# Reshaping a nanobody against tick survivin

The surface this nanobody covers on survivin from hard ticks (Ixodidae) has two main parts: a short strand with acidic loops beside it, and one face of a long helix carrying both positive and negative charges. All structures and binding outcomes here are predictions, with no measured affinities behind them.

Target sequence: MAVDLTLNTVLLHRTDLEMDLEENRLASFGQWPLTGNCKCTPQRMAEAGFYHCPTENEPDLVRCYVCFKELDGWEPDDDPFGEHSRATDCAFVQLRKKEQEMTRLDYIKLQCERAKNRARKLYEVRVAQLERAQREVKHELDKVRKERALSAAYNGP

Starting nanobody: EVQLVESGGGLVQAGDSLRLSCTASGRTSRIKFVAWFRQAPGKEREFVSVIRWNSPDTDYADSVRGRFSISADSAKNTVYLQMNSLKPEDTAVYYCAVSLQSYSDIYLWRFNIDHWGQGTQVTVSS

Co-folded model of the target and the binder:
Amino acid sequence: MAVDLTLNTVLLHRTDLEMDLEENRLASFGQWPLTGNCKCTPQRMAEAGFYHCPTENEPDLVRCYVCFKELDGWEPDDDPFGEHSRATDCAFVQLRKKEQEMTRLDYIKLQCERAKNRARKLYEVRVAQLERAQREVKHELDKVRKERALSAAYNGP
Amino acid sequence: EVQLVESGGGLVQAGDSLRLSCTASGRTSRIKFVAWFRQAPGKEREFVSVIRWNSPDTDYADSVRGRFSISADSAKNTVYLQMNSLKPEDTAVYYCAVSLQSYSDIYLWRFNIDHWGQGTQVTVSS
Repeated sequence: MAVDLTLNTVLLHRTDLEMDLEENRLASFGQWPLTGNCKCTPQRMAEAGFYHCPTENEPDLVRCYVCFKELDGWEPDDDPFGEHSRATDCAFVQLRKKEQEMTRLDYIKLQCERAKNRARKLYEVRVAQLERAQREVKHELDKVRKERALSAAYNGP
Repeated sequence: EVQLVESGGGLVQAGDSLRLSCTASGRTSRIKFVAWFRQAPGKEREFVSVIRWNSPDTDYADSVRGRFSISADSAKNTVYLQMNSLKPEDTAVYYCAVSLQSYSDIYLWRFNIDHWGQGTQVTVSS
């Protein structure tokens, strides 16, 4: 399935909803680039909460479905759960349970954390967009002020 | 894991130039953004400049735009901050920071700082 798993689409259009299931995360690794003898296999990635979300420049990019942490630059000896745990203080990592061992309460707690993290990431994206827009406005205002100052100097008393 | 070492700080006069270096070591293959921040006495740490690793994609705080230039030498795992036309208000401890997050928007790196350097002092006398 050609699902768009880029961060903006995930945040705005919830294209990652089915990634709460390990089998769906595993299915996302069809184009995983590390094919030799390695610890960072698609199965181990999925078990660690990651799905594959590659870009043109980052063919091994993965993202956690709960905390949205992104990692790439994988080496054959990297253990996916170990790298996830080292990189973040994620509720998925803290749970330390296999999917079949999760209670209904565990699942609900992870989905609550997922929802909170999605909201936080979306807020960060919106703030970044606003800051960029404010700088563009400030730049245009500075151009107008310079033009008026030049005009006033030439026509002044 | 990833260690950052800043160097090149010092005491200079207003109008002078100074070049800071940030050398990364350890697990550097995952670095996505390298940024400079600064903290003047009694103030919060503020953004100065950022570069996307292996890319000419850069950004600057308005207060330094046109005077400072950020660049990278990926072969040396080093990022430079060239500071020209220094002013007394540029006086601060300058910190190198890295983000391992692969967000397309260069502004998002600031929400995901993974490692900080120890800082280098820059003092600009009037």

Residues are numbered sequentially along each chain, not by an antibody scheme. The nanobody's CDR1 loop faces the acidic loops, while CDR3 spans the strand and helix. Each variant carries replacements in the nanobody and is compared with the parent, the best design so far.

## 1. K32→L

Does K32→L damage binding to the target?

Result: It does; predicted binding suffers greatly. In the parent, K32 in CDR1 forms a salt bridge with target D72. Leucine has no charge to offer, and the variant finds no reliable docking position, suggesting that this pair helps anchor the nanobody.

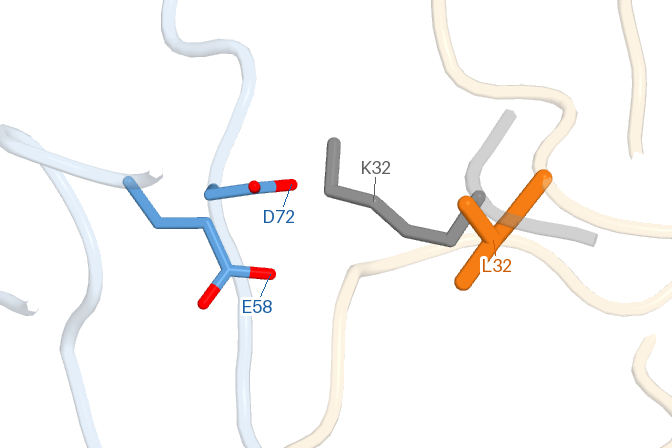
K32→L near target E58 and D72, with the old side chain gray, the new one orange and target residues blue. Only one of the repeated predictions is pictured each time, with dashes for its possible hydrogen bonds; the text goes by what most predictions agree on, which may be fewer bonds.

## 2. R27→H and N112→L

Is this pair a gain, a loss or neutral for binding?

Result: A large predicted loss. R27 in CDR1 bridges to target E75 and D78 and hydrogen-bonds to the backbone of target G73; N112 in CDR3 hydrogen-bonds to target K121. The variant cannot be placed confidently, and either replacement could be responsible.

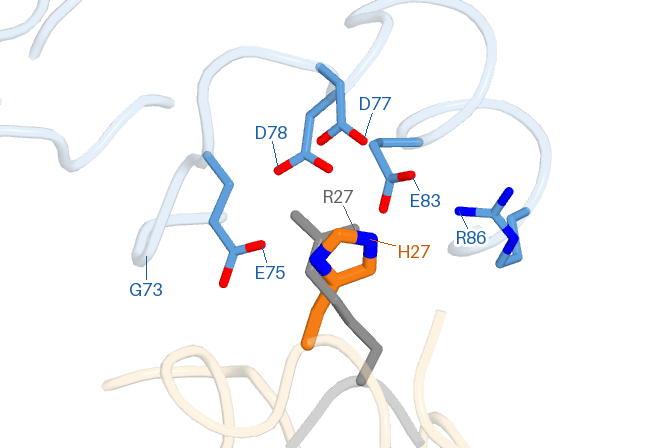
R27→H near target G73, E75, D78 and R86.

## 3. W109→F and N112→D

How is binding affected by W109→F with N112→D?

Result: Positively, in the prediction. D112 turns the hydrogen bond with target K121 into a salt bridge, though it sits near the like-charged target E124. Position 109, also in CDR3, has no steady target contact before or after. Elsewhere, nanobody R27 is no longer close to the positive target R86, and nanobody F111 leaves target V127. The new bridge may help, but neither replacement is isolated. This variant becomes the parent.

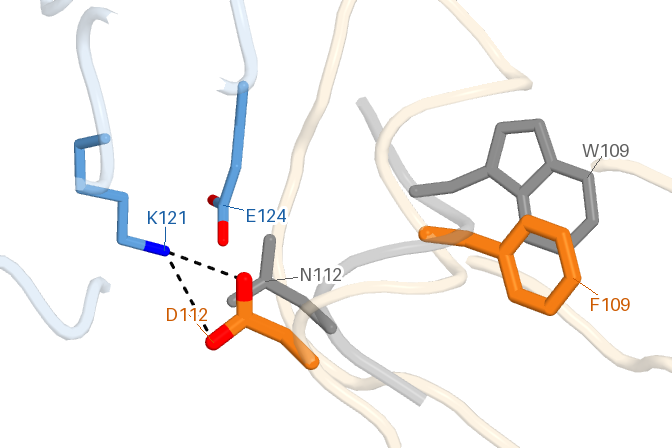
N112→D and W109→F, with target K121 and E124.

## 4. Q101→R and Y107→N

Would this CDR3 variant bind better or worse than the parent?

Result: Worse, as modelled. Q101 lies against target K69 and E70 and hydrogen-bonds to the latter's backbone. R101 bonds to the backbone of target F68 instead and brings positive charge near target K121. N107 trades tyrosine's packing on target A128 and E131 for a hydrogen bond to target R135. Repulsion or lost packing could explain the decline, even though nanobody F111 regains target V127.

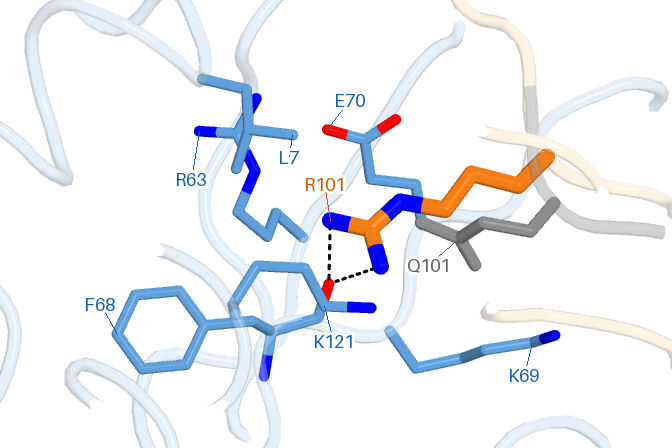
Q101→R near target F68, K69, E70 and K121.

## 5. R27→H

Does R27→H alone make a tighter or a looser binder?

Result: Much looser, by prediction. Histidine is shorter than arginine and mostly uncharged, so it probably cannot maintain the salt bridges to target E75 and D78. No convincing complex forms, and this replacement could by itself account for variant 2.

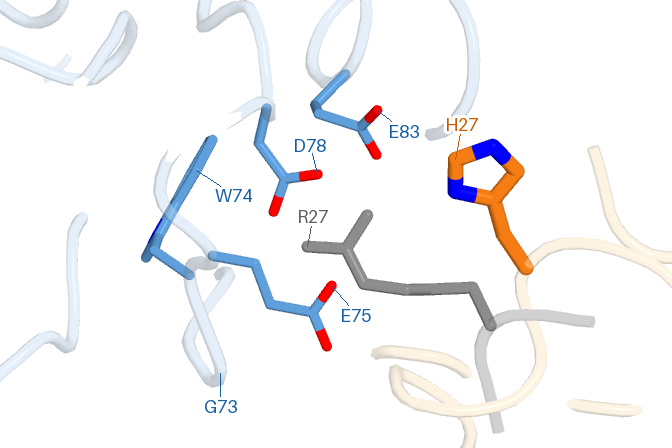
R27→H beside target E75 and D78.

## 6. K32→I and D105→G

Is this variant likely to gain or lose affinity?

Result: It is expected to lose a great deal. Two charges that form salt bridges disappear: K32, paired with target D72, and D105 in CDR3, paired with target R132. Docking becomes unreliable. Since removing K32 is already enough in variant 1, this says little about D105.

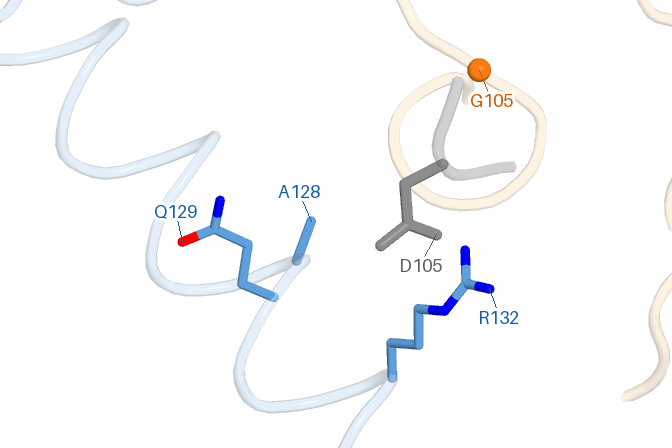
D105→G near target A128, Q129 and R132.

## 7. D112→S and D114→V

Do these replacements damage binding?

Result: They do, severely, in the model. In the parent, these CDR3 aspartates pair with target K121 and K69, respectively. Neither serine nor valine can form a salt bridge, and no dependable binding position emerges. The two contributions cannot be separated.

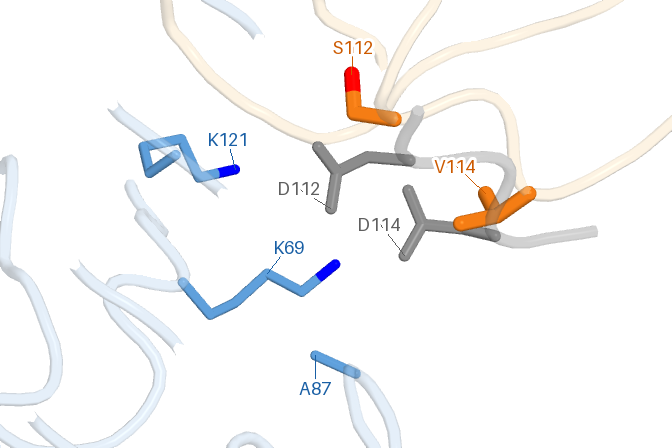
D112→S and D114→V near target K121 and K69.

## 8. S102→A and L108→N

Gain, loss or neutral for this CDR3 pair?

Result: About neutral, as computed. A102 gives up serine's hydrogen bond to target E58. N108 only grazes target E124, V125 and A128, where leucine nestles in the parent. Both contacts appear able to loosen at little cost.

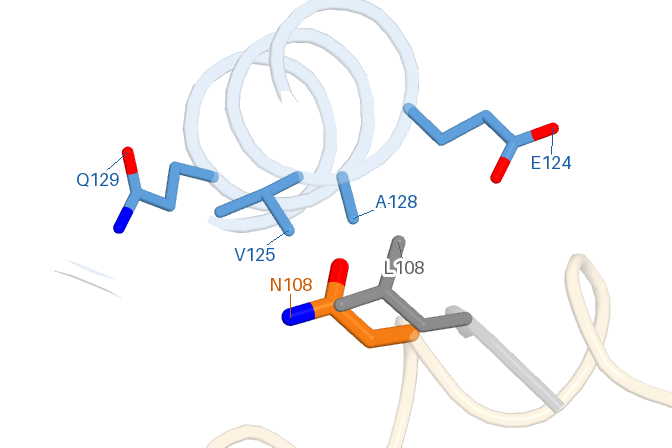
L108→N against target E124, V125, A128 and Q129.

## 9. Y107→F

How does Y107→F affect binding?

Result: Hardly at all, the prediction says. The ring stays on target A128, exchanging contact with target E131 for R132 and R135. Tyrosine's hydroxyl seems dispensable when the ring still covers the helix.

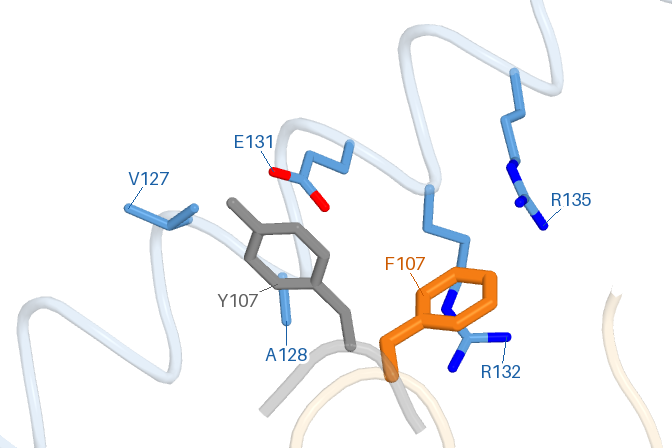
Y107→F near target A128, E131, R132 and R135.

## 10. S102→T

Would S102→T bind better or worse than the parent?

Result: Neither; modelled binding is about the same. Threonine keeps the hydrogen bond to target E58 and adds some packing there, while nanobody F111 regains target V127. These extra contacts bring no clear benefit.

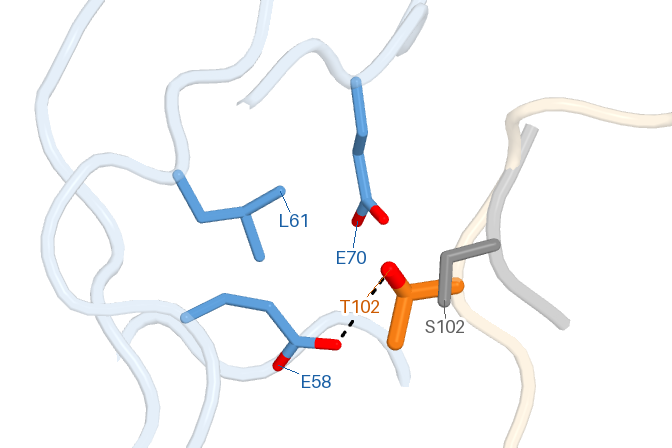
S102→T near target E58, L61 and E70.

## 11. K32→D and S102→H

Is this variant a tighter or a looser binder?

Result: Far looser, as predicted. D32 puts a negative charge where lysine pairs with target D72, and H102 puts a ring where serine bonds to target E58. The docking is uncertain. Charge reversal is the likelier cause, given variant 1, but histidine is not tested alone.

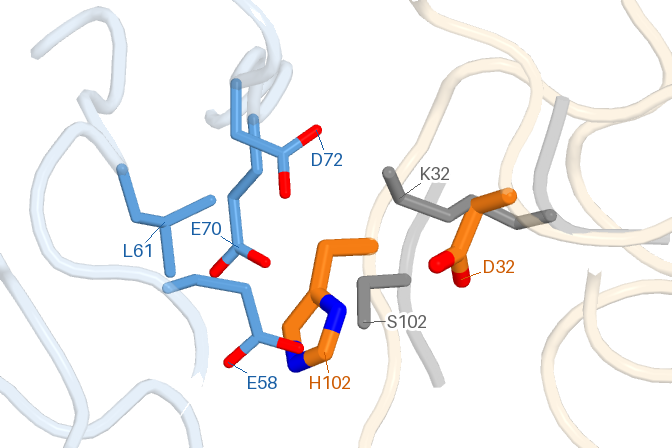
K32→D and S102→H near target D72, E58 and E70.

## 12. K32→R and D112→P

Is affinity likely to rise or fall with this pair?

Result: A steep fall is predicted. Arginine keeps the positive charge that meets target D72 but changes its shape. Proline removes the charge paired with target K121 and constrains the CDR3 backbone. With no trustworthy complex and two changes, whether arginine can stand in for K32 remains open.

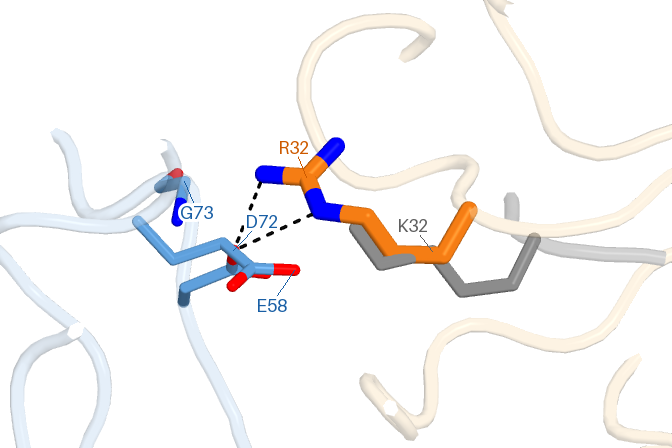
K32→R near target E58, D72 and G73.

## 13. R27→F and K32→E

Do R27→F and K32→E harm binding?

Result: They do; computed binding drops sharply. CDR1 loses the positive charges that meet target E75, D78 and D72, and gains a negative one that would probably repel this acidic patch. The nanobody has no settled placement.

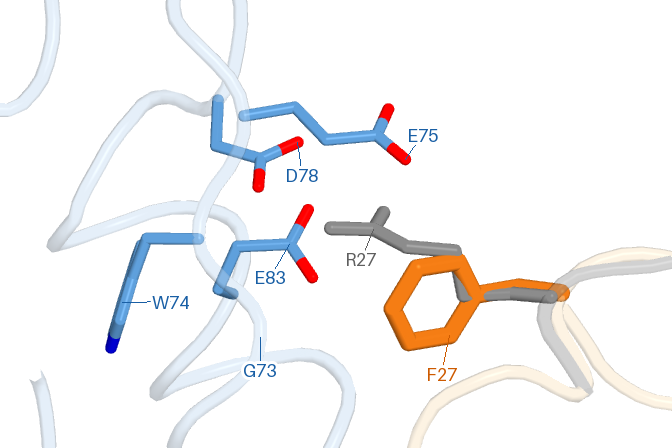
R27→F near target E75 and D78, with the variant laid onto the parent's pose.

## 14. R27→W and L108→W

Is the double tryptophan a gain, a loss or neutral?

Result: A large modelled loss, with no reliable docking. W27 cannot supply arginine's salt bridges to target E75 and D78. W108 might crowd leucine's place on target E124, V125 and A128, but losing R27 could suffice.

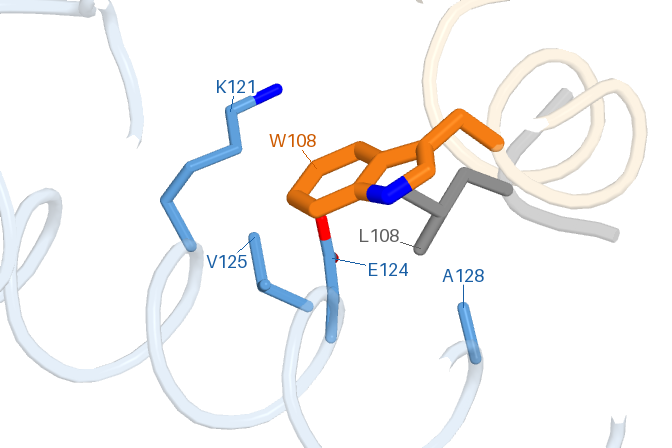
L108→W near target K121, E124, V125 and A128.

## 15. S102→N

What does S102→N do to binding?

Result: It improves predicted binding. Asparagine loses the hydrogen bond to target E58 and only brushes target E58 and E70, so the contacts do not explain the gain. As the sole replacement, it nevertheless earns the credit, and this variant becomes the parent.

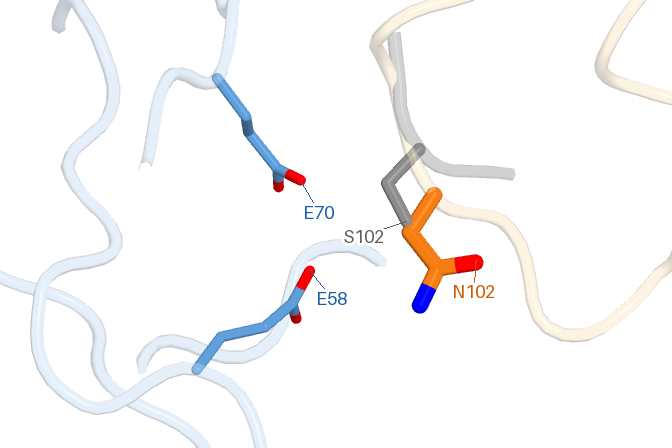
S102→N beside target E58 and E70.

## 16. D105→S and L108→R

Would this variant bind better or worse than the parent?

Result: Much worse, by prediction. S105 cannot form aspartate's salt bridge with target R132, and R108 puts a long, charged side chain where leucine lies against target E124, V125 and A128. Either could explain the lack of a credible complex.

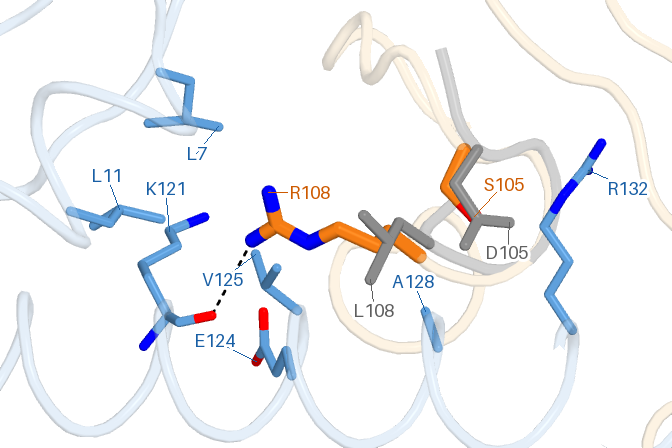
D105→S and L108→R near target E124, V125, A128 and R132.

## 17. S104→D and D112→N

Does this pair make a tighter or a looser binder?

Result: Tighter, as modelled. Position 104 in CDR3 has no steady target contact either way. Restoring N112 gives up the bridge to target K121 but removes the like charge near target E124. Elsewhere, nanobody Y107 gains target V127, while nanobody Q101 and Y103 lose hydrogen bonds to target E70 and K121, respectively. Relieved repulsion may contribute, but neither replacement is isolated. Both are kept.

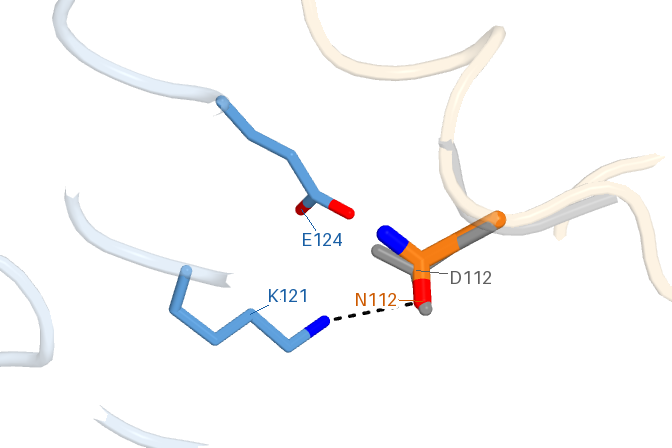
D112→N near target K121 and E124.

## What this target wants from a binder

Variant 17 is the best design overall, carrying S102→N, S104→D and W109→F relative to the start. Its predicted binding is far better, with moderate confidence in the interface.

Final nanobody: EVQLVESGGGLVQAGDSLRLSCTASGRTSRIKFVAWFRQAPGKEREFVSVIRWNSPDTDYADSVRGRFSISADSAKNTVYLQMNSLKPEDTAVYYCAVSLQNYDDIYLFRFNIDHWGQGTQVTVSS

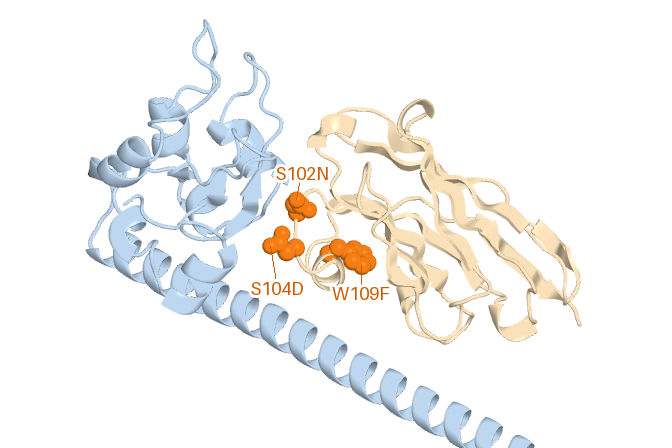
The final complex, with the target pale blue, the nanobody pale orange and side chains that differ from the start as orange spheres.

Above all, the predictions favor positive CDR1 side chains against the acidic loops: R27 for target E75 and D78, and K32 for target D72. The unchanged nanobody R30 also bridges to target D78 and E83.

Around the target's positive residues, the model retains nanobody acids: D105 for target R132, D114 for K69 and D59 for R135, though none is tested alone. Nanobody Y107, L108 and F111 cover the helix from target E124 to E131. Position 107 accepts either tyrosine or phenylalanine, and 108 tolerates asparagine in the one pairing tried.

Asparagine is favored at nanobody position 102. D104 and F109 accompany gains without steady target contacts, and a salt bridge from position 112 appears optional. The predictions argue most strongly against neutralizing R27 or K32 or reversing the charge at 32, and more tentatively against removing CDR3's acids at 105 and 114 or placing arginine at 101 or 108.